Walk-through of a designed minibinder against a helix-turn-helix transcriptional regulator

The target is a helix-turn-helix transcriptional regulator from Delftia, possibly one domain of the full protein. Regulators of this family typically bind DNA to control transcription. The binder is a 64-residue minibinder with two strands and a long helix.

Target sequence: MNEKEFKDRLVAAREGLGLSQSELARRVDMKPTQLARYEGGRATPRRKVIERLAVALQVNTQWLADGSAHPHEPEMTMRPDGKGMVEVTFRPDEETGRLFREIAERIGKTPDDLLNWVMTEMTKIGAAPEGPPDDIYKELSERVARLEAEAAARRKGSDE

Starting binder sequence: MRRIKVDLPLPDVAEIVARYEPDPDGDRLVLILRTLEHKDGVSEETERQARAFMRVIREFARSN

Modelled complex:
Amino acid sequence: MNEKEFKDRLVAAREGLGLSQSELARRVDMKPTQLARYEGGRATPRRKVIERLAVALQVNTQWLADGSAHPHEPEMTMRPDGKGMVEVTFRPDEETGRLFREIAERIGKTPDDLLNWVMTEMTKIGAAPEGPPDDIYKELSERVARLEAEAAARRKGSDE
Amino acid sequence: MRRIKVDLPLPDVAEIVARYEPDPDGDRLVLILRTLEHKDGVSEETERQARAFMRVIREFARSN
């Protein structure tokens, strides 16, 4: 559910994790009275404070700030350099990052190599002009399963 | 790391270089996009597509 005001999104996100105000305040190194002011709408946090809260609440910063994104949309920043390059940084949620690293380990790749493999496979699958279709991950999963089977076969052969 | 040329359907983007960077507060995926425009901006379409790309990575990770 998309709450209409910052304070409502903050309360919804905290309660969604089952955290008390005191517990959240401790996680973000903030006095509970200050957090209560934010949740009551009596103070407006600056962007950096919103970012700290979003990280602790495992929600998208832009959603928390103004409701314009999905609560679980990955953190994204875009920084153009004025020379035709744009640096885009994604910060996946903790679970996504962990799972990605686990996949890489199972198939004998670094996370960087896995990411570049995924990028390459997406181009081979032929993503739509408006971006990759939502179900392309199923095709990627089938292809990685073949890599996992190959890696497992090599380990079993080596152990014997 | 060598520049990796990825032919994605991002009409404003000519090249993508991707890096996976560990971080104490969580991992980061860094995409460096070479755009066809010479301005200091990112089109709304390119931003939407970049977000869609990350959703695919999220679902890929959770499916395996």

The site lay in the later part of the target chain. Its center was a strand, Met85 to Phe90, whose backbone paired with the binder's second strand. Beside it lay a largely nonpolar helical surface including target Phe100, Leu115, Met119, Met122 and Tyr137. Charged residues ringed these: Glu73, Glu87 and Asp93 were acidic, Arg91 and Arg101 basic. In the starting design, binder Leu29, Leu31 and Leu33 lined the paired strand, Phe60 sat among the target helices, and Arg55, Arg58 and Arg62 met the acidic residues.

Every structure and every outcome below was computed; nothing here has been tested at the bench. Each mutant was built on the template, the best design up to that point.

1. The first mutant combined Ala18Val, His38Gly, Phe53Tyr and Val56Ala. It was a far better predicted binder than the starting design, so all four edits were carried into the template. Ala18 had touched target Leu115; Val18 touched Leu115, Asn116 and Met119, though a backbone hydrogen bond to Asn116 was no longer seen. Position 53 moved from Met119 and Met122 to Met122, Ala127 and Pro132. Ala56 kept only light contact where Val56 had pressed against Met122, Pro132 and Ile136, and position 38 stayed marginal. The added nonpolar contact of Val18 may have helped, but the four edits were not separated.

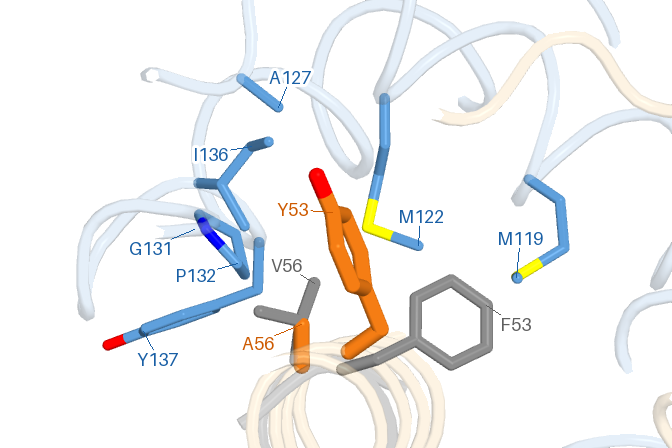
Binder edits Val56Ala and Phe53Tyr, old side chains gray and new ones orange, near target Met119, Met122, Ala127, Gly131, Pro132, Ile136 and Tyr137 in blue. Throughout, dashed lines are the polar contacts of just the one model drawn; the text goes by what most predictions agree on, which may be fewer bonds.

2. The next mutant carried Leu29Pro and Phe60Val. The pair was predicted to be harmful, and the template stayed as it was. Leu29 had paired through its backbone with target Phe90 and touched Pro92 and Leu115; Pro29 lost that pairing. Val60 kept target Phe100, Val118, Leu140 and Val144 but lost Ile103 and Ser141. The binder also shifted, giving up the salt bridge from its Asp27 to target Arg101. Proline generally suits a paired strand poorly, which may explain part of the loss.

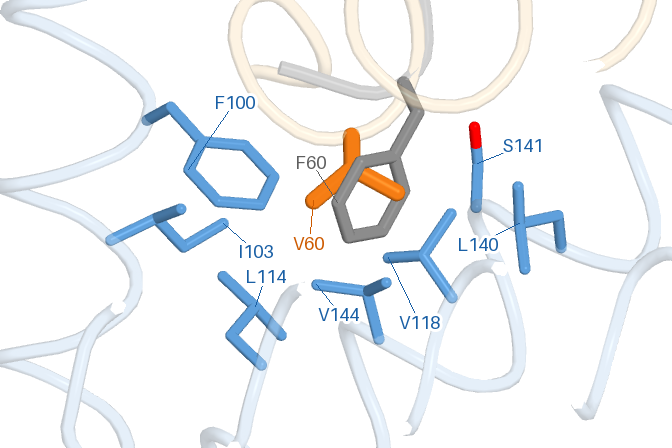
Binder edit Phe60Val near target Phe100, Ile103, Leu114, Val118, Leu140, Ser141 and Val144.

3. Leu33Phe and Asp40Glu came together in this mutant. The calculation disfavored it, and the template was kept. Phe33 still touched target Val88, but the backbone pairing of Leu33 with Val86 was gone. Glu40 no longer made the side-chain hydrogen bond that Asp40 had made to the backbone of target Gly82. The bulkier ring at position 33 may have disturbed the strand pairing.

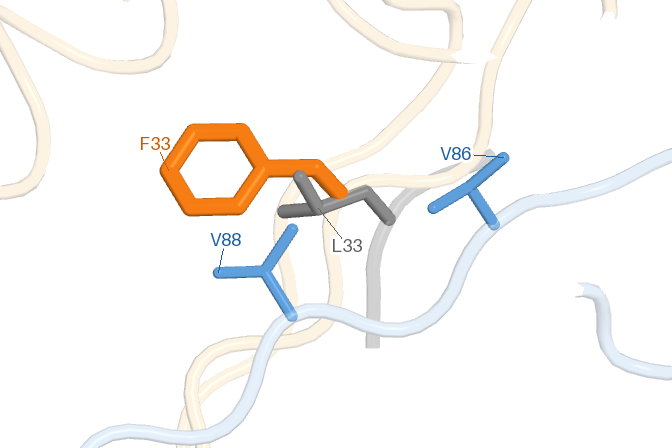
Binder edit Leu33Phe near target Val86 and Val88.

4. This mutant paired Tyr53Phe with Arg58Glu. It was a poorer predicted binder, and neither edit was kept. Phe53 returned to target Met119 and Met122, leaving the Ala127 and Pro132 that Tyr53 had reached. Arg58 had formed a salt bridge with target Asp93; Glu58 kept only the contact with Thr96. Putting a negative charge near the acidic Asp93 is a likely cost, though the change at position 53 may have contributed.

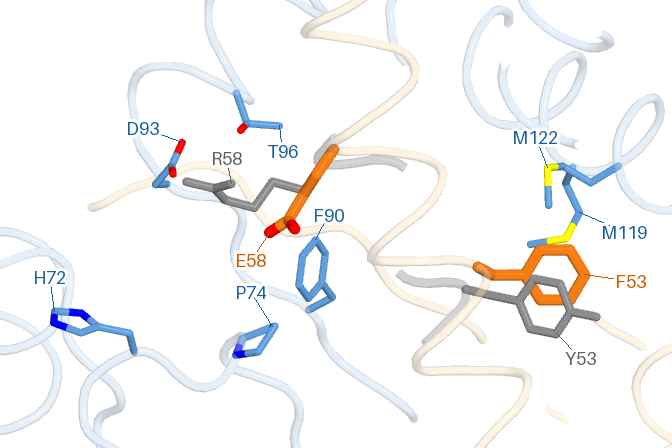
Binder edits Tyr53Phe and Arg58Glu near target His72, Pro74, Phe90, Asp93, Thr96, Met119 and Met122.

5. Four edits followed: Arg28Tyr, Val30Ile, Leu33Gln and Arg51Trp. Computed binding went down sharply, and the template was unchanged. Tyr28 replaced a like-charged neighbor of target Arg91 and even gained a hydrogen bond to it. Trp51 kept Met76 and added target Glu51 and Val55. Ile30 touched its surroundings only lightly. Gln33 kept the backbone pairing with Val86 but lost Val88, so a polar side chain in a nonpolar spot may have been one of the costs.

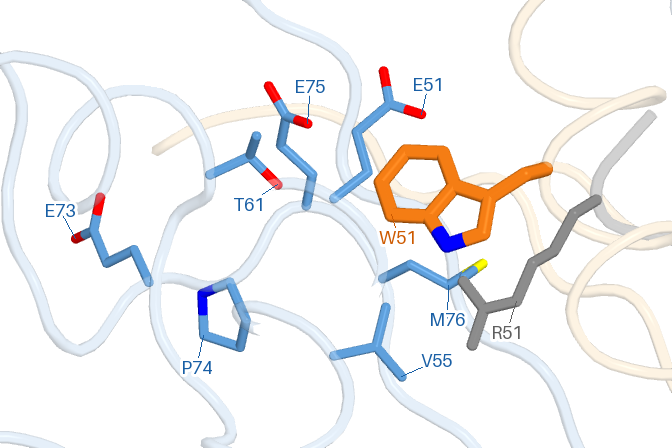
Binder edit Arg51Trp near target Glu51, Val55, Thr61, Glu73, Pro74, Glu75 and Met76.

6. Leu33Arg, Arg48Ala, Arg55Glu and Ala61Leu made up this mutant. It was strongly disfavored by the calculation, and the template stood. No dependable placement of the binder emerged, so new contacts cannot be read. In the template, Leu33 touched target Val88, Arg48 hydrogen-bonded to the backbone of Glu130, Arg55 held a salt bridge with Glu73, and Ala61 lay against Phe100. Glu55 would put like charges together at Glu73, a plausible contributor among several.

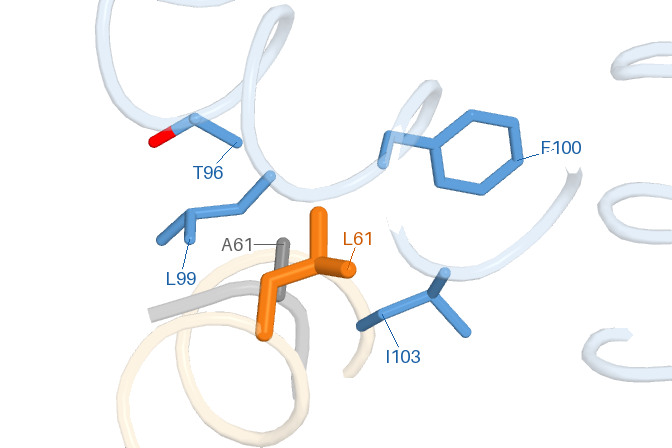
Binder edit Ala61Leu near target Thr96, Leu99, Phe100 and Ile103.

7. Here two strand leucines were shortened, Leu31Val and Leu33Val. The mutant was predicted to be very harmful to binding, and the template was retained. Val31 touched target Phe90 and Val33 still touched Val88, but the backbone pairings with Val88 and Val86 both disappeared, as did that of the unedited Leu29 with Phe90. This broad loss of strand pairing probably accounts for much of the drop.

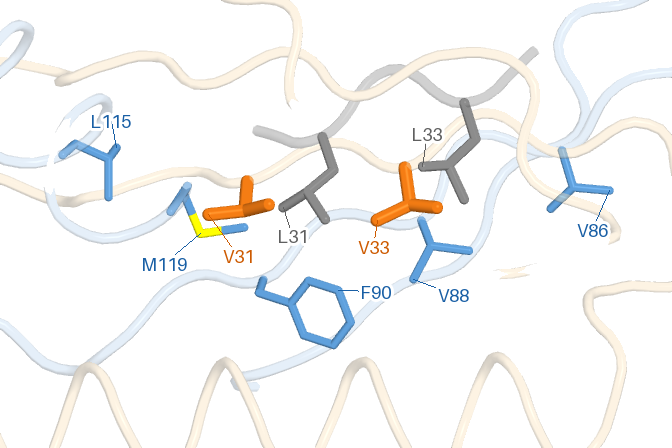
Binder edits Leu31Val and Leu33Val near target Val86, Val88, Phe90, Leu115 and Met119.

8. Gly38Ile and Glu47Tyr were tried next. The result was a much poorer predicted binder, and the template did not change. Ile38 found no steady partner on the target. Tyr47 kept Met76 and exchanged Met78 for Phe90, which looks reasonable in isolation. Elsewhere, however, binder Tyr20 lost its contacts with target Phe100, Asp112 and Leu115. The contacts do not show which edit caused that.

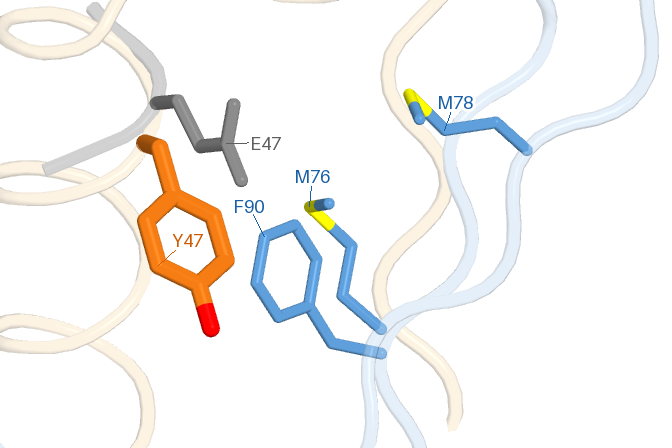
Binder edit Glu47Tyr near target Met76, Met78 and Phe90.

9. This mutant held Leu29Thr, Asp40Thr, Gln49Leu and Phe60Met. Computed binding fell by a large margin, and the template was left alone. Thr29 kept its backbone pairing with target Phe90 but lost Pro92. Thr40 lost the hydrogen bond to Gly82, and Leu49 lost steady contact altogether. Met60 kept Phe100, Leu140, Ser141 and Val144 but not Ile103 or Val118. Losing the aromatic ring at position 60 may have mattered, though four edits were mixed.

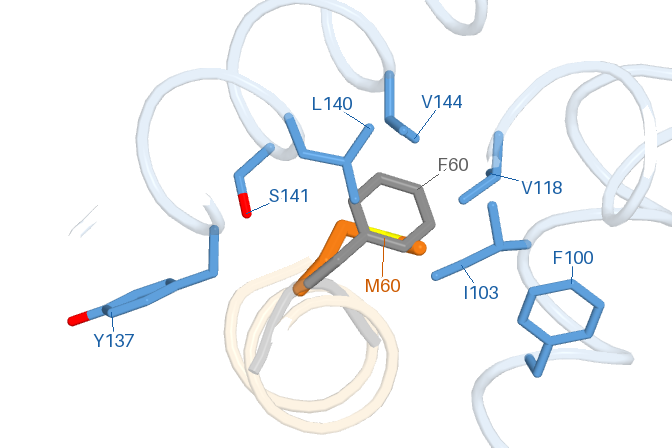
Binder edit Phe60Met near target Phe100, Ile103, Val118, Tyr137, Leu140, Ser141 and Val144.

10. Gly41Glu and Arg48Tyr were combined. The pair was predicted to be harmless, about equal to the template, which was therefore kept. Position 41 stayed at the margin, near target Val86. Tyr48 lost the hydrogen bond that Arg48 had made to the backbone of Glu130, and the one from binder Asp40 to the backbone of Gly82 vanished too. Neither hydrogen bond, then, seems to have been essential to the prediction.

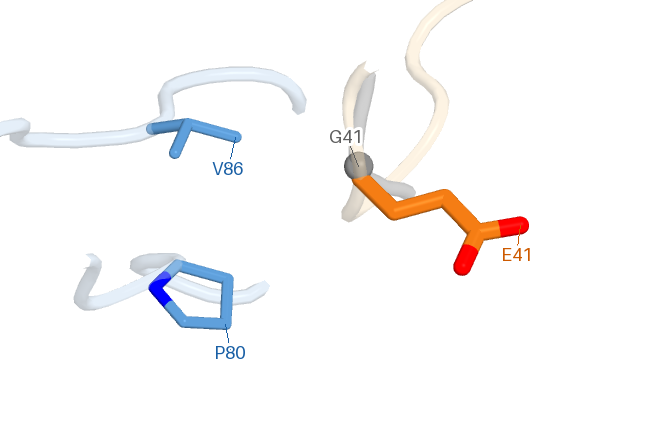
Binder edit Gly41Glu near target Pro80 and Val86.

11. Four conservative edits, Asp7Asn, Ile32Val, Ala56Gly and Glu59Asp, formed this mutant. It was predicted to be harmful, and the template remained. Asn7 kept the backbone hydrogen bond to target Thr123, and Val32 stayed lightly placed around Met85, Val86 and Glu87. Gly56 lost its slight contact with Met122 and Ile136. Asp59 no longer touched Tyr137, perhaps because its side chain is shorter than that of Glu59.

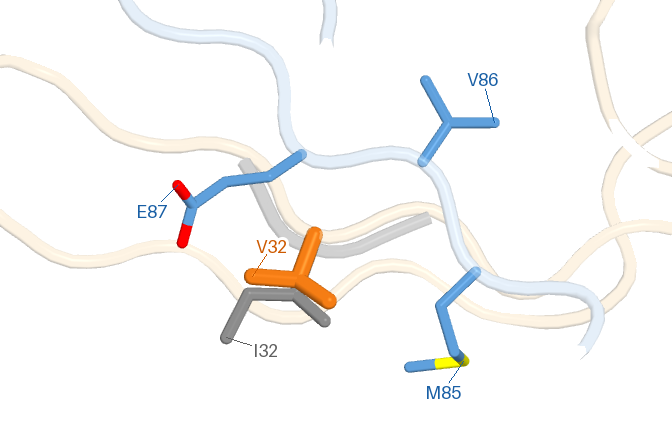
Binder edit Ile32Val near target Met85, Val86 and Glu87.

12. Tyr20Glu, Leu29Val, Gly41His and Arg55Gln were introduced together. The calculation rated this mutant far below the template, which was kept. Again the binder had no reliable placement. In the template, Tyr20 touched target Phe100, Arg101, Pro111, Asp112 and Leu115, while Arg55 had a salt bridge with Glu73. Swapping an aromatic residue for an acid beside Asp112 is a plausible problem, but the other edits cannot be excluded.

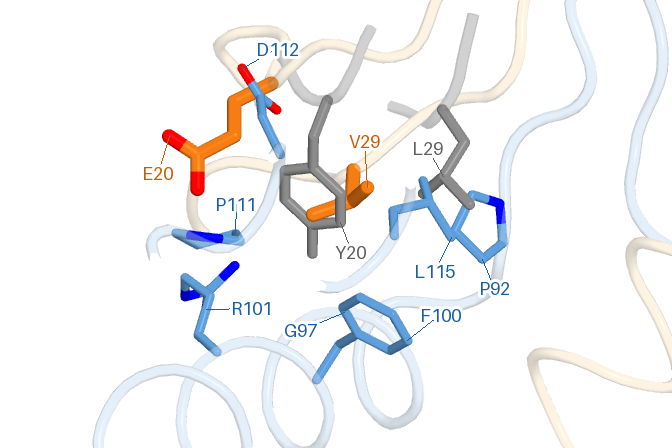
Binder edits Tyr20Glu and Leu29Val near target Pro92, Gly97, Phe100, Arg101, Pro111, Asp112 and Leu115.

13. This mutant joined Asp40Glu to Met54Gln. It was a far poorer predicted binder, and the template went forward unaltered. Met54 had touched target Phe90 and Met119; Gln54 kept Phe90, gained Met76 and lost Met119. Glu40 lost the hydrogen bond to the backbone of Gly82. A polar amide is a poor match for the nonpolar surface around Met119, which may explain some of the loss.

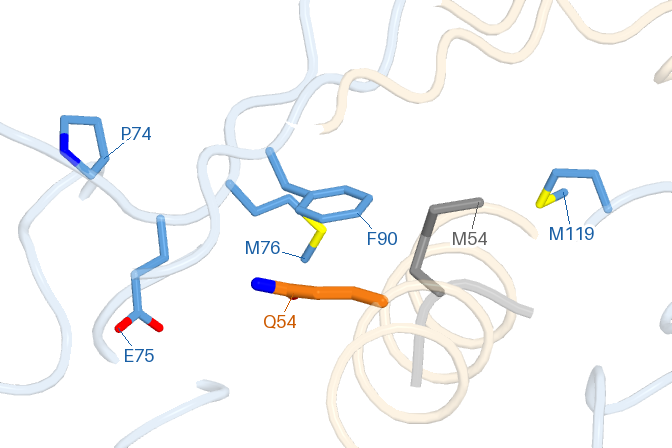
Binder edit Met54Gln near target Pro74, Glu75, Met76, Phe90 and Met119.

14. Leu31Ala and Phe60Ile trimmed two nonpolar side chains. The mutant was disfavored, and the template held. Ala31 preserved the backbone pairing with target Val88. Ile60 kept Phe100, Leu140 and Val144 but lost Ile103, Val118 and Ser141. Reduced nonpolar contact is the simplest inference, without showing how the cost divided between the two positions.

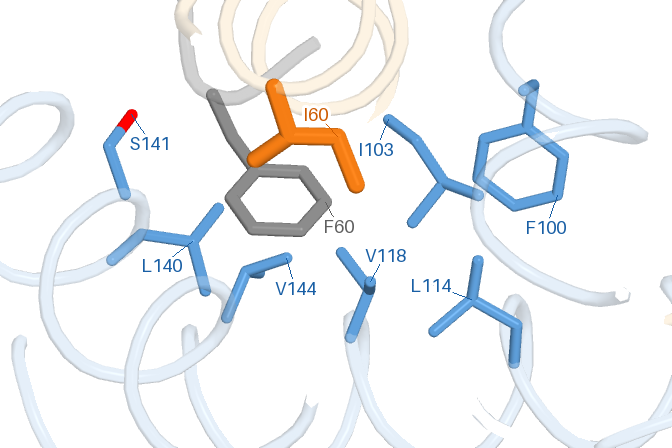
Binder edit Phe60Ile near target Phe100, Ile103, Leu114, Val118, Leu140, Ser141 and Val144.

15. Asp7Glu, Arg19Tyr, Tyr20Phe and Gln49Glu came next. Together they were predicted to be severely harmful, and the template was not replaced. Glu7 lost the backbone hydrogen bond to target Thr123, and Tyr19 lost Arg19's salt bridge with Glu87. Phe20 kept Phe100, Pro111 and Leu115 but lost Arg101 and Asp112. Glu49 had no steady contact. The binder shifted, and Leu29 lost its pairing with Phe90. The missing charge pair at Glu87 may be one cause.

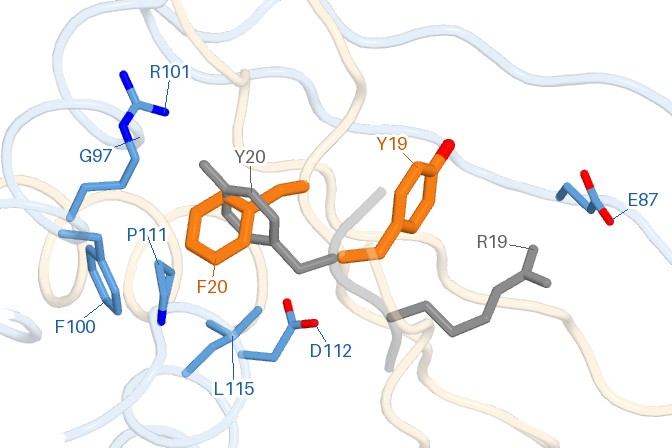
Binder edits Tyr20Phe and Arg19Tyr near target Glu87, Gly97, Phe100, Arg101, Pro111, Asp112 and Leu115.

16. The following mutant held Arg28Gln, Leu33Phe, Asp40Asn and Tyr53Trp. Computed binding dropped heavily, and the template was unchanged. Trp53 kept target Met122, Ala127 and Pro132 and added Met119, so more contact there did not rescue the design. Gln28 lost Thr89, Asn40 lost the hydrogen bond to Gly82, and Phe33 again lacked the backbone pairing with Val86. That last loss may have weighed on the result.

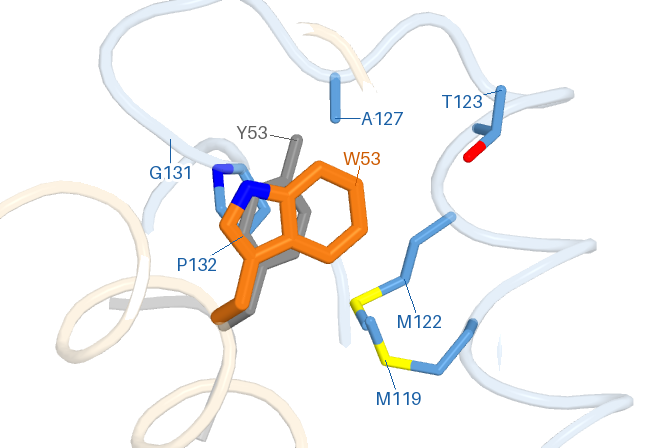
Binder edit Tyr53Trp near target Met119, Met122, Thr123, Ala127, Gly131 and Pro132.

17. Gln49Leu and Ala50Leu put two leucines side by side. The mutant was a better predicted binder, and both edits were carried into the template. Leu49 gave up the hydrogen bond to the backbone of target Pro129 and the contact with Gly131, but kept Glu130. Ala50 had only grazed Met76; Leu50 reached Phe90. That new nonpolar contact is the likelier source of the gain, although the edits were not tested apart.

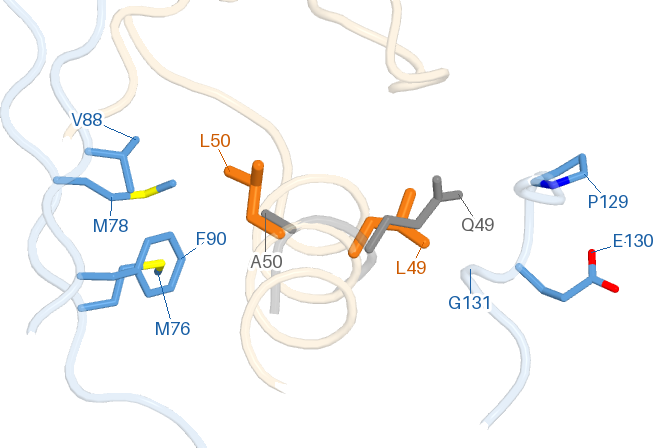
Binder edits Gln49Leu and Ala50Leu near target Met76, Met78, Val88, Phe90, Pro129, Glu130 and Gly131.

18. Val30Arg, Ile32Leu, Arg55Gln and Glu59Arg were made on the new template. The calculation found essentially no change, so the template was kept. Arg30 formed a salt bridge with target Glu87, and Leu32 added Met85. Arg59 kept Tyr137 and gained hydrogen bonds to it and to the backbone of Asp134. Gln55, by contrast, lost His70, His72 and the salt bridge with Glu73. Gains and losses may have roughly canceled.

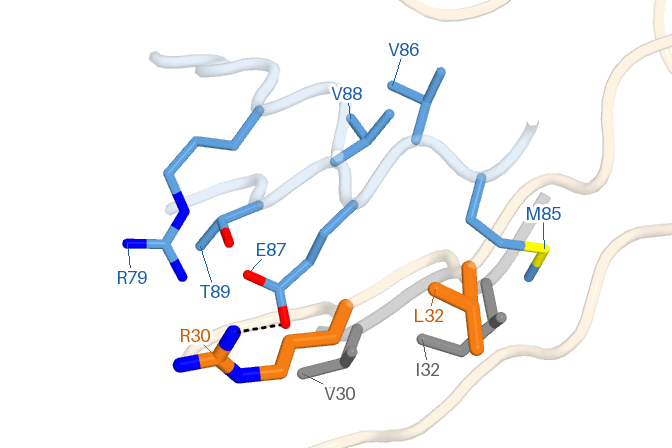
Binder edits Val30Arg and Ile32Leu near target Arg79, Met85, Val86, Glu87, Val88 and Thr89.

19. The last mutant contained Ile4Leu, Asp7Asn, Arg28Pro and Asp40Pro. It was predicted to be harmful, and the template stayed. Leu4 kept target Asn116 and added Asp112, while Asn7 remained only lightly placed by Thr123. Pro28 lost Thr89, and Pro40 lost the hydrogen bond to Gly82. Tyr20 also lost Phe100 and its backbone hydrogen bond to Asp112. Two rigid prolines may have disturbed the fit, but this is uncertain.

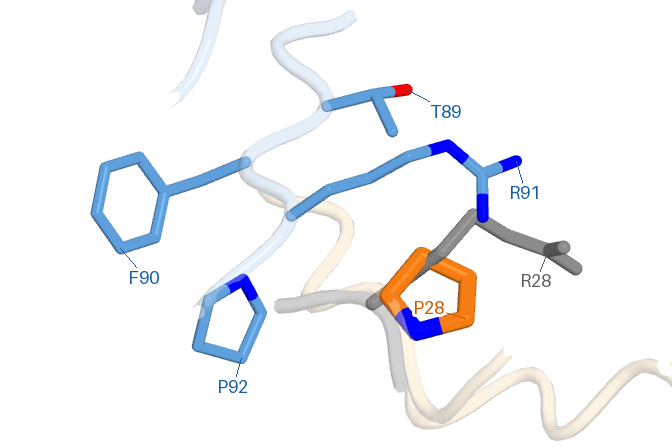
Binder edit Arg28Pro near target Thr89, Phe90, Arg91 and Pro92.

The best design overall was the mutant with Gln49Leu and Ala50Leu, which also carried Ala18Val, His38Gly, Phe53Tyr and Val56Ala. It was a far better predicted binder than the starting design.

Final binder sequence: MRRIKVDLPLPDVAEIVVRYEPDPDGDRLVLILRTLEGKDGVSEETERLLRAYMRAIREFARSN

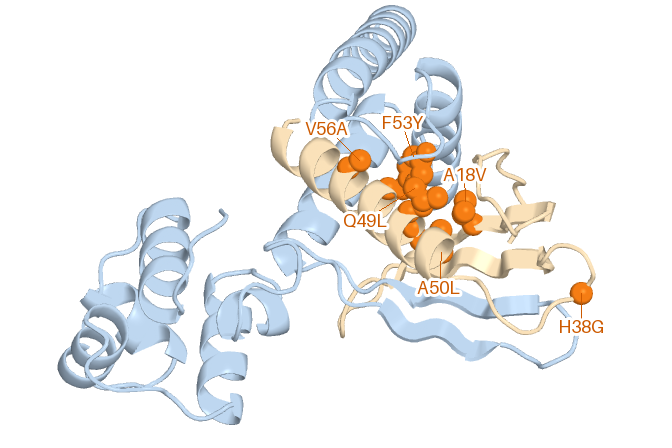
The whole final complex, target pale blue and binder pale orange, with side chains that differ from the start as orange spheres.

What this target wants from a binder, as far as the predictions show, is a paired strand flanked by nonpolar side chains, with charges placed to match. They favor leucine at binder positions 29, 31 and 33, along target residues Val86 to Phe90: every replacement tried there came in a mutant that lost, though always alongside other edits. Phenylalanine at position 60 suits the pocket around target Phe100 and Leu140; valine, isoleucine and methionine all appeared in losing mutants. Tyrosine at positions 20 and 53 and methionine at 54 also look worth keeping, with the same caution. Leucine at position 50 is favored for reaching Phe90, and valine at 18 belonged to a successful set.

Around the rim, basic side chains suit acidic neighbors: arginine at 58 near Asp93 and at 19 near Glu87. Arginine at 55 meets Glu73, yet glutamine there was tolerated in one combination. Positions 30, 32, 41, 48 and 59 also accepted certain changes. What the predictions advise against is proline in the paired strand, polar or charged side chains at position 33, and acids facing Asp93 or Glu73. Because most edits were tested in groups, these are preferences to check one at a time, not settled rules.